The target was an anaerobic benzoate catabolism transcriptional regulator from Lachnospiraceae, possibly represented by a single domain. Its site comprised a mostly helical stretch from S27 to I35, the N36–A38 loop, T39, and a second helical patch of E55, A59, K62 and S63.

Target sequence: MNKKREPYDRIAVGERIRHKRIQLGLSQDELAVRINRATKYCSDIERGMCGMSVETMLAIAKSLDMNLDYMMFGEISETEREWQQKDAMTLIHIIEKAPASQRNYAIRLLKLFIAATGNSPT

Starting nanobody (VHH): QVQLVESGGGLAQAGGSLRLSCAASGRTLSNDVVAWFRQPPGKEREFVAAGGGSGGGTYYADSVKGRFTISRDNAKNTVYLQMNSLKPEDTAVYYCAAVRALYSLRPSDFDYWGQGTQVTVSS

This is the structural model for those sequences.
């Protein structure tokens, strides 16, 4: 029964996303529009029924003003993995300030970075 | 170059209907979030409705929910706003706006804008 080797706990992540969305008073329809996804996909994410692309992950974190570390891992002590996630949040902030002409390029770089750090073995 | 052009505005009586169109050139809207904003006389632009790309969700301001419907025809690269049960308070210049990814529904988060179409609703 061991559901190991997922890079993160989908059910726990989904519950944190749902809780924050409700706390902000947002419907699933509004979140879905903000992140440019189907409402059913957002519902499935919140229930832990599917994974997320990096783009969706970042869009949710930004839309809900969630700390990405908290969204993905909950309250955890500082670790090497937390170091990697802090760098990802720095990149998100840089992308937010970038001119619109550069954002697609920056998103592609962020995808590569997140994939590399999300698979760290430690 | 990217151009969004609104049409279908005009004069309507209270309780009537209008359908606005937002046609795009230079960019395919099928993967964009497209939103309608309006600017009433002497007021700031306010959010009306938004729809995501193919299979994406829709969202409406409380003041228009149940009366307005956003839709799209990707073959025509056009987004529509069906406005039913119009009220004098709906009088405004209506703008369409587009962006690939959105983090809020503020006007500053949209990359492309149309020039607007006037809607006037008489009592």
């Amino acid at each position: 029964m061991n559901k190991k080797r997922e890079p993160y706990d989908r059910i726990a992540v989904g519950e944190r996303i749902r809780h924050k969305r409700i706390q902000l008073g947002l419907s699933q329809d509004e979140l879905a529009v903000r992140i440019n996804r189907a409402t059913k996909y957002c519902s499935d994410i919140e229930r832990g029924m599917c994974g997320m692309s990096v783009e969706t992950m970042l869009a949710i974190a930004k839309s809900l003003d969630m700390n990405l570390d908290y969204m993905m891992f909950g309250e955890i002590s500082e670790t090497e993995r937390e170091w990697q996630q802090k760098d990802a949040m720095t990149l998100i902030h840089i992308i937010e300030k970038a001119p619109a002409s550069q954002r697609n390029y920056a998103i592609r770089l962020l995808k590569l970075f997140i994939a590399a750090t999300g698979n760290s073995p430690t | 170059q990217v151009q969004l052009v609104e049409s279908g505005g005009g004069l309507a009586q209270a309780g009537g209907s209008l359908r606005l169109s937002c046609a795009a050139s230079g960019r395919t809207l099928s993967n964009d979030v497209v939103a309608w904003f309006r600017q009433p006389p002497g007021k700031e632009r306010e959010f009306v409705a938004a729809g995501g790309g193919s299979g994406g969700g829709t969202y409406y301001a409380d003041s228009v929910k149940g009366r307005f419907t956003i839709s799209r025809d990707n073959a025509k690269n056009t987004v529509y706003l069906q406005m039913n049960s119009l009220k004098p308070e709906d009088t405004a210049v209506y703008y369409c706006a587009a962006v690939r990814a959105l983090y809020s529904l503020r006007p500053s988060d949209f990359d492309y804008w149309g020039q607007g179409t006037q809607v006037t609703v008489s009592s």

Both chains were numbered sequentially, without an antibody numbering scheme. All structures and binding effects were computed, and none was tested experimentally. Each step mutated the best design so far, termed the incumbent, and was compared with it.

## Step 1

L102M altered CDR3 of the starting design, which had no reliable pose from which to read contacts. The variant ranked about level and was not retained. M102 lay against target R34, but exchanging one flexible hydrophobic side chain for another apparently mattered little.

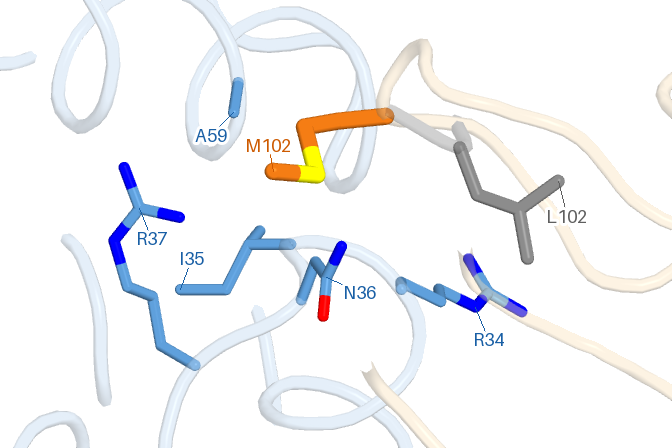
L102M near target R34, I35 and N36, with the old side chain gray, the new one orange and target residues blue. In every panel, a dashed line is a polar contact in that particular model; the text goes by what most predictions agree on, which may be fewer bonds.

## Step 2

G56V and Y59H in CDR2 were combined with S104T in CDR3, again without a dependable pose for the old residues. The set was predicted to boost binding and became the incumbent. H59 hydrogen-bonded to target E30 and packed against E30 and V33, V56 rested on target N36 and R37, and T104 grazed R34. Histidine is a plausible partner for a carboxylate, although no mutation was isolated.

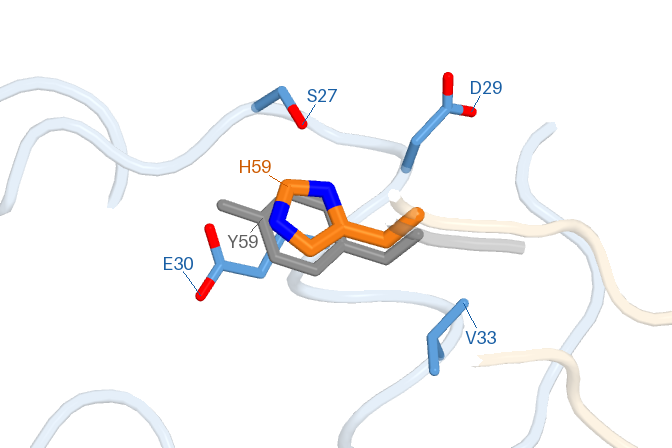
Y59H beside target D29, E30 and V33.

## Step 3

A50V, G53T and L105R were introduced together. A50 had brushed target V33, the G53 backbone had hydrogen-bonded to N36, and L105 had packed against E30 and R34. The variant ranked far lower, with no reliable pose. Branched side chains may have crowded CDR2, or R105 may have been repelled by target R34.

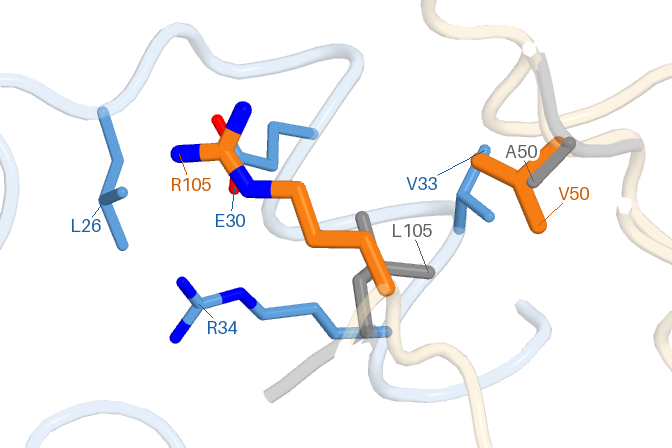
L105R and A50V overlaid on the incumbent's pose, near target E30, V33 and R34.

## Step 4

This step combined N31F, V33S, Y103W and L105P. In CDR1, the N31 backbone had bonded to target N36, against which binder V33 packed. Y103 had made backbone hydrogen bonds to target R34 and S63 and lain against A59 and K62, while L105 contacted E30 and R34. Predicted binding was greatly diminished, and no pose was resolved with confidence. Contacts in both CDR1 and CDR3 were at stake, so the cause could not be localized.

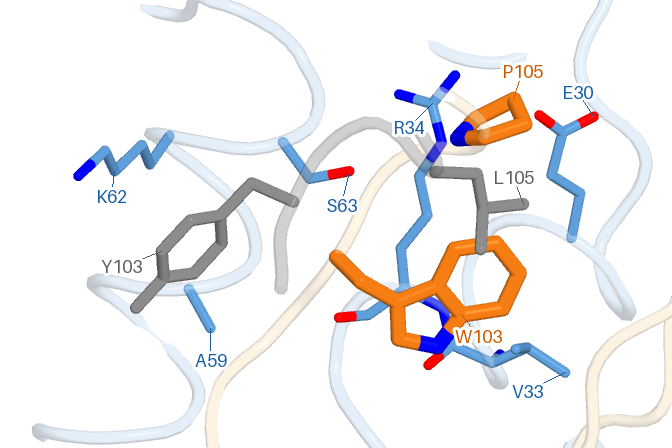
Y103W and L105P overlaid on the incumbent's pose, near target R34, A59, K62 and S63.

## Step 5

G52A, S54N and L102G accompanied the reversion V56G. G52 had only grazed target N36, S54 had lacked a steady contact, and V56 had rested on N36 and R37. L102 had packed against target R34 and shared a main-chain hydrogen bond with it.

The variant ranked far higher, and all four mutations were carried forward. A52 packed against target N36, G56 skimmed R37 and A38, and N54 made no steady contact. G102 kept the main-chain bond to target R34, and Y103 gained one. Binder V33 and L105 both reached target V33, although L105 left E30. Removing bulk at 56 and 102 may have let the loops seat more closely.

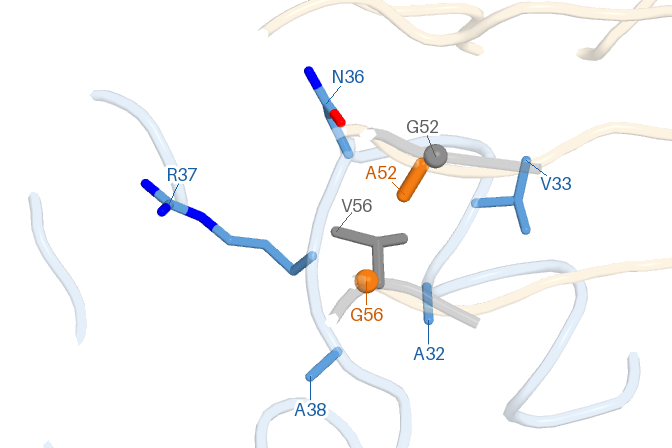
V56G and G52A beside target N36, R37 and A38.

## Step 6

V33W, A50G, G51S and G57A were made next. Binder V33 had packed against target V33 and N36, A50 and G51 had lightly touched target V33, and G57 had bonded to R37 backbone to backbone. The set was predicted to diminish binding sharply and left the pose uncertain. Added bulk at the closely seated positions 33 and 57 was a possible cause.

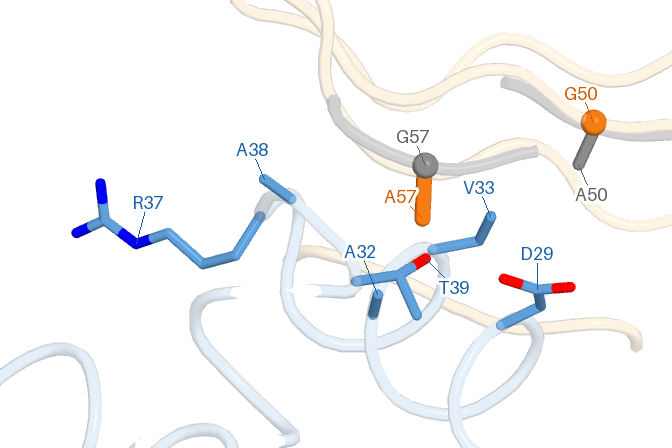
G57A and A50G overlaid on the incumbent's pose, near target A32, V33 and R37.

## Step 7

A52I, G102Y and L105G changed residues that had, respectively, packed against target N36, bonded to the R34 backbone, and covered target V33 and R34. A much lower rank followed, without a credible pose. The larger residues may not have fitted, and glycine at 105 offered no side chain for packing.

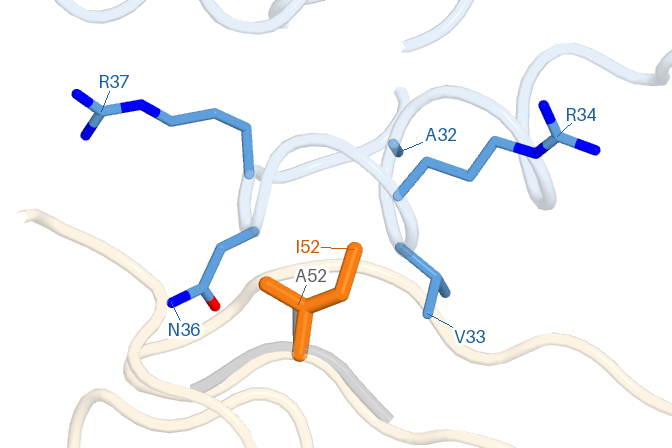
A52I overlaid on the incumbent's pose, near target V33, N36 and R37.

## Step 8

G57V alone replaced the glycine whose main chain had bonded to that of target R37. Predicted binding fell steeply. V57 packed against target D29, A32 and V33, and binder N54 gained hydrogen bonds and packing with N36, but the R37 bond was lost. The new contacts evidently did not compensate, suggesting that glycine permitted a close approach or backbone conformation unavailable to valine.

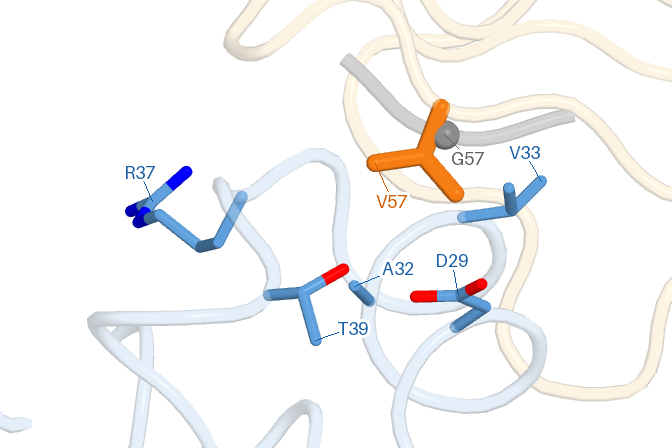
G57V near target D29, A32, V33 and R37, with the old binder overlaid on the new pose.

## Step 9

V33T, H59Y, A101Y and L105I were tested jointly. Binder V33, H59 and L105 had all packed against target V33, with H59 also bonding to E30, whereas A101 had scarcely reached R34. The design ranked far below the incumbent and lacked a trustworthy pose. Even modest changes may have disrupted the packing around target V33 when combined, and Y101 may have been too large.

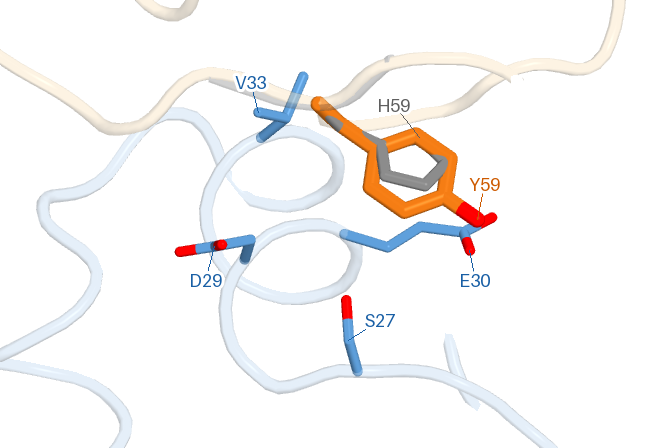
H59Y overlaid on the incumbent's pose, beside target E30 and V33.

## Step 10

D32F, G102L and Y103H were combined. D32 had grazed target N36, G102 and Y103 had bonded to the R34 backbone, and Y103 had also engaged A59, K62 and S63. The mutations were predicted to diminish binding. F32 still only grazed target N36, L102 had no steady contact, and H103 merely brushed R34 and S63, while L105 regained E30. Loss of the CDR3 backbone bonds was the likely cost.

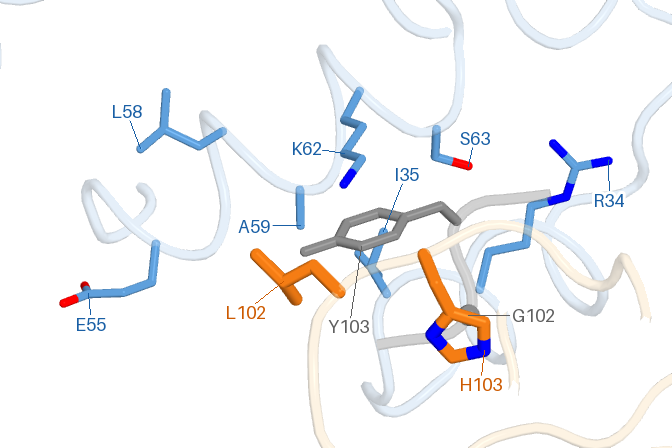
Y103H and G102L near target R34, A59, K62 and S63.

## Step 11

A101I enlarged a CDR3 residue that had made only glancing contact with target R34. This single mutation ranked higher and entered the incumbent. I101 packed against target I35, and that hydrophobic contact probably outweighed a new proximity between the like charges of binder R100 and target R37.

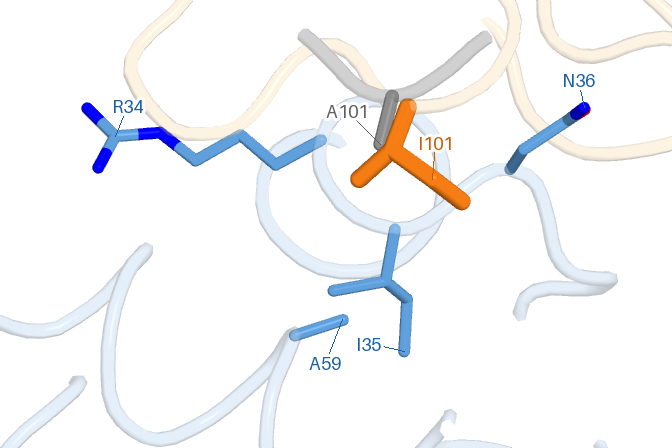
A101I beside target R34, I35 and N36.

## Step 12

V33S, now alone, replaced the binder valine that had packed against target V33 and N36. It was predicted to diminish binding greatly. S33 hydrogen-bonded to the backbone of target V33, but the packing disappeared. A small polar group appeared to be a poor substitute for valine's nonpolar surface.

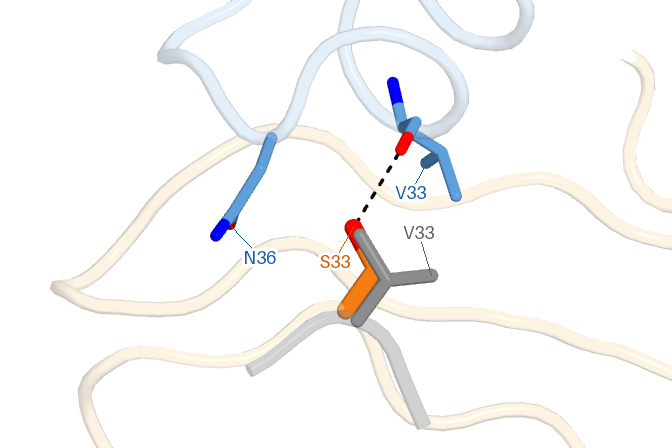
Binder V33S beside target V33 and N36.

## Step 13

This step joined G57N, R100F, Y103G and L105I. The backbones of G57 and R100 had bonded to target R37 and N36, respectively. Y103 had engaged target R34, K62 and S63, and L105 had covered V33 and R34. The variant ranked far lower and could not be placed reliably. Any relief from removing the R100 charge was presumably outweighed by losing G57 or the CDR3 packing.

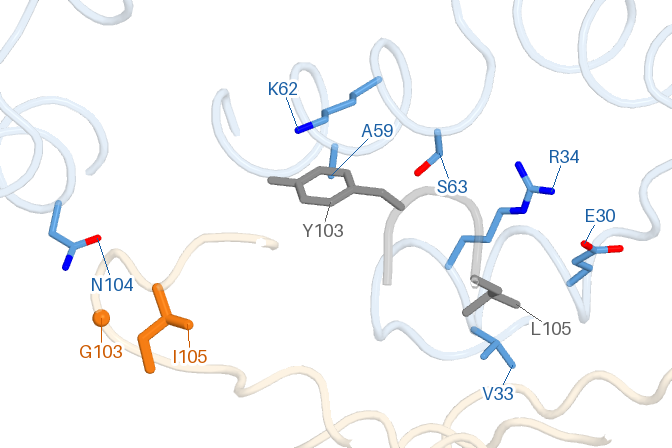
Y103G and L105I overlaid on the incumbent's pose, near target V33, R34, K62 and S63.

## Step 14

D32F, G57D, G102W and Y103W were applied together. D32 had lightly touched target N36, while the other residues had made main-chain bonds, G57 to R37 and both G102 and Y103 to R34. Computed binding was much diminished, with no dependable pose. Side chains in place of the glycines may have obstructed this backbone pairing.

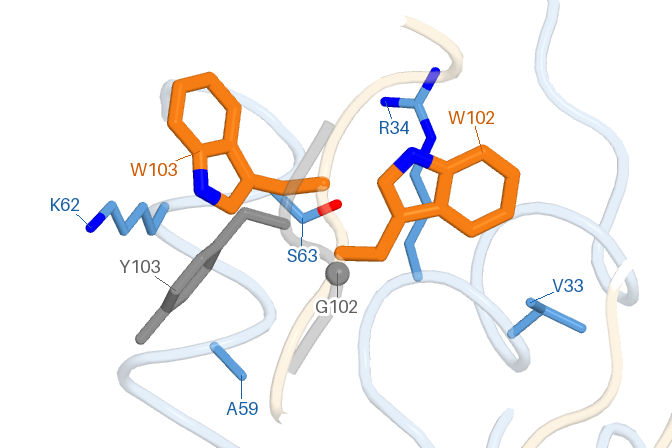
Y103W and G102W near target R34, A59, K62 and S63.

## Step 15

The mutations were D32S, G53S, G57R and T104Q. The backbones of G53 and G57 had bonded to target N36 and R37, respectively, while D32 grazed N36 and T104 grazed R34, K62 and S63.

The variant ranked lower. S32 stayed marginal, S53 added a hydrogen bond to target N36, and Q104 bonded to the K62 backbone and packed against S63. R57 lay on target T39 without the R37 bond, A52 moved from N36 to V33, and binder V33 lost target V33. These losses seemingly outweighed both the new bonds and the separation of binder R100 from target R37.

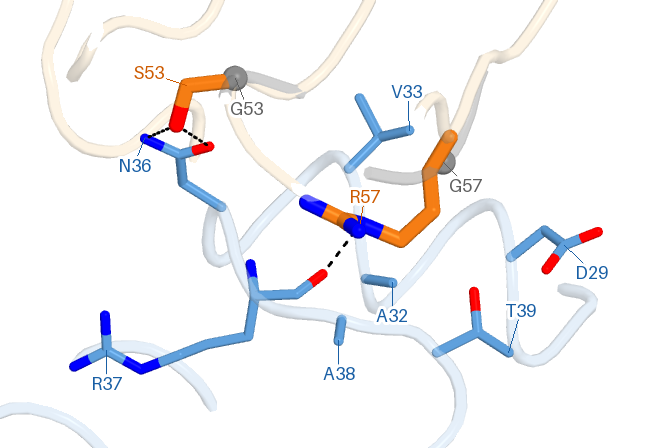
G57R and G53S near target N36, R37 and T39, with the old binder overlaid on the new pose.

## Step 16

V33D placed a carboxylate where the binder's valine had rested on target V33 and N36. The design ranked far lower, and its pose became indeterminate. As with serine, nonpolar packing was probably lost, here with the added cost of burying a charge.

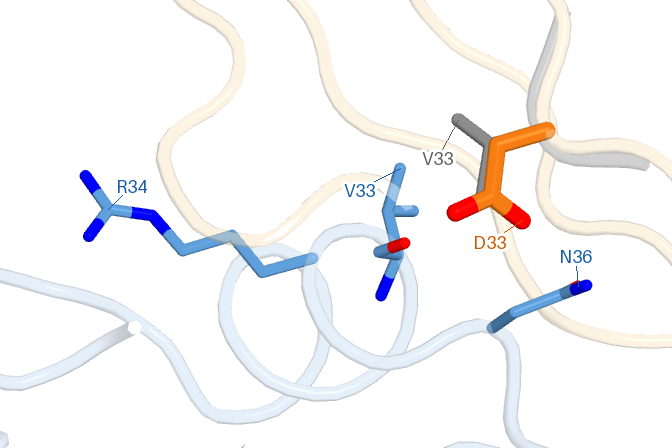
Binder V33D overlaid on the incumbent's pose, near target V33, R34 and N36.

## Step 17

A52L, G57F and T104D altered the alanine against target N36, the glycine bonded to R37, and the threonine skirting R34, K62 and S63. Together they were predicted to diminish binding severely, and no convincing pose emerged. Crowding between CDR2 and the target loop was a plausible explanation.

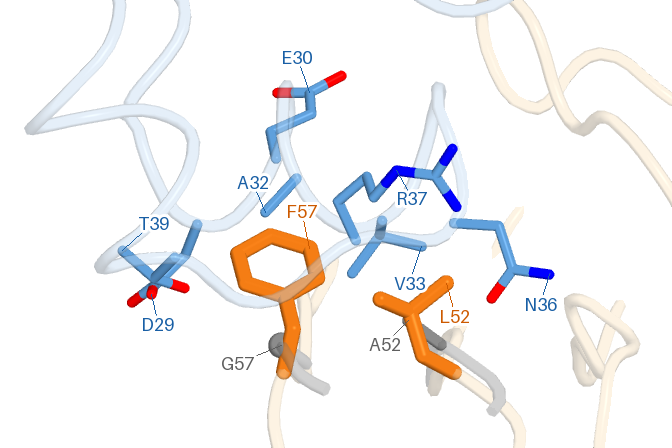
G57F and A52L overlaid on the incumbent's pose, near target V33, N36 and R37.

## Step 18

Y103E replaced the tyrosine that had packed against target K62 and bonded through its backbone to R34 and S63. The variant ranked far lower. The pose shifted, and binder R100 moved away from target R37. E103 still contacted target R34, K62 and S63, but lost the backbone-to-backbone bond with R34 and formed no salt bridge to K62. The aromatic ring may have helped hold CDR3 in register.

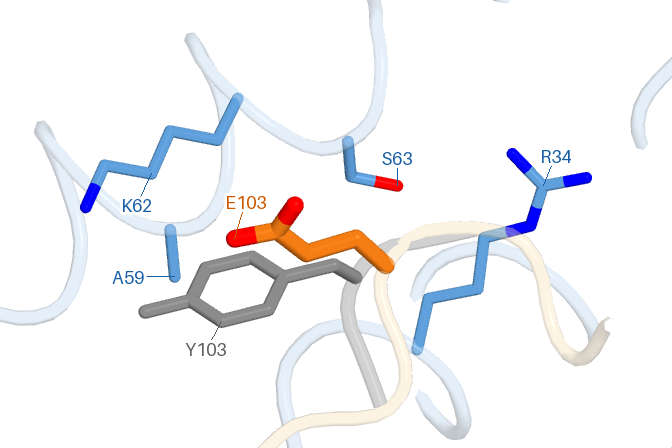
Y103E near target R34, A59, K62 and S63.

## Final design and target preferences

The best design was the incumbent from step 11, which carried G52A, S54N, Y59H, A101I, L102G and S104T. It ranked far above the start and had a confidently modeled interface.

Final sequence: QVQLVESGGGLAQAGGSLRLSCAASGRTLSNDVVAWFRQPPGKEREFVAAGAGNGGGTHYADSVKGRFTISRDNAKNTVYLQMNSLKPEDTAVYYCAAVRIGYTLRPSDFDYWGQGTQVTVSS

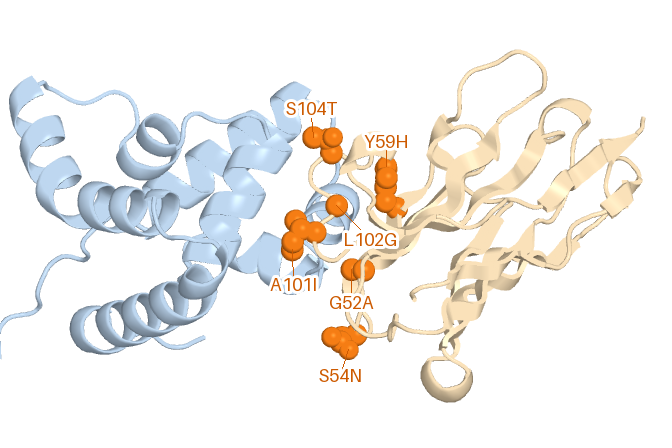
The final complex, with the target pale blue, the binder pale orange and side chains differing from the start as orange spheres.

The predictions favored a binder that brought its backbone close to target R34–R37. Binder N31, G53 and R100 bonded through their backbones to N36, G57 to R37, and G102 and Y103 to R34. Glycine was preferred at 57, and the small residues A52 and G102 accompanied the largest gain, although neither was tested alone.

Around these bonds, the models favored valine at binder position 33 against target V33 and N36, isoleucine at 101 against I35, and tyrosine at 103 against K62. Histidine at 59 beside target E30 and leucine at 105 over V33 and R34 completed the interface, with support only from combined mutations. The predictions argued against side chains at 57, polar or charged residues at 33, glutamate at 103, and new contacts gained at the expense of the main-chain bonds.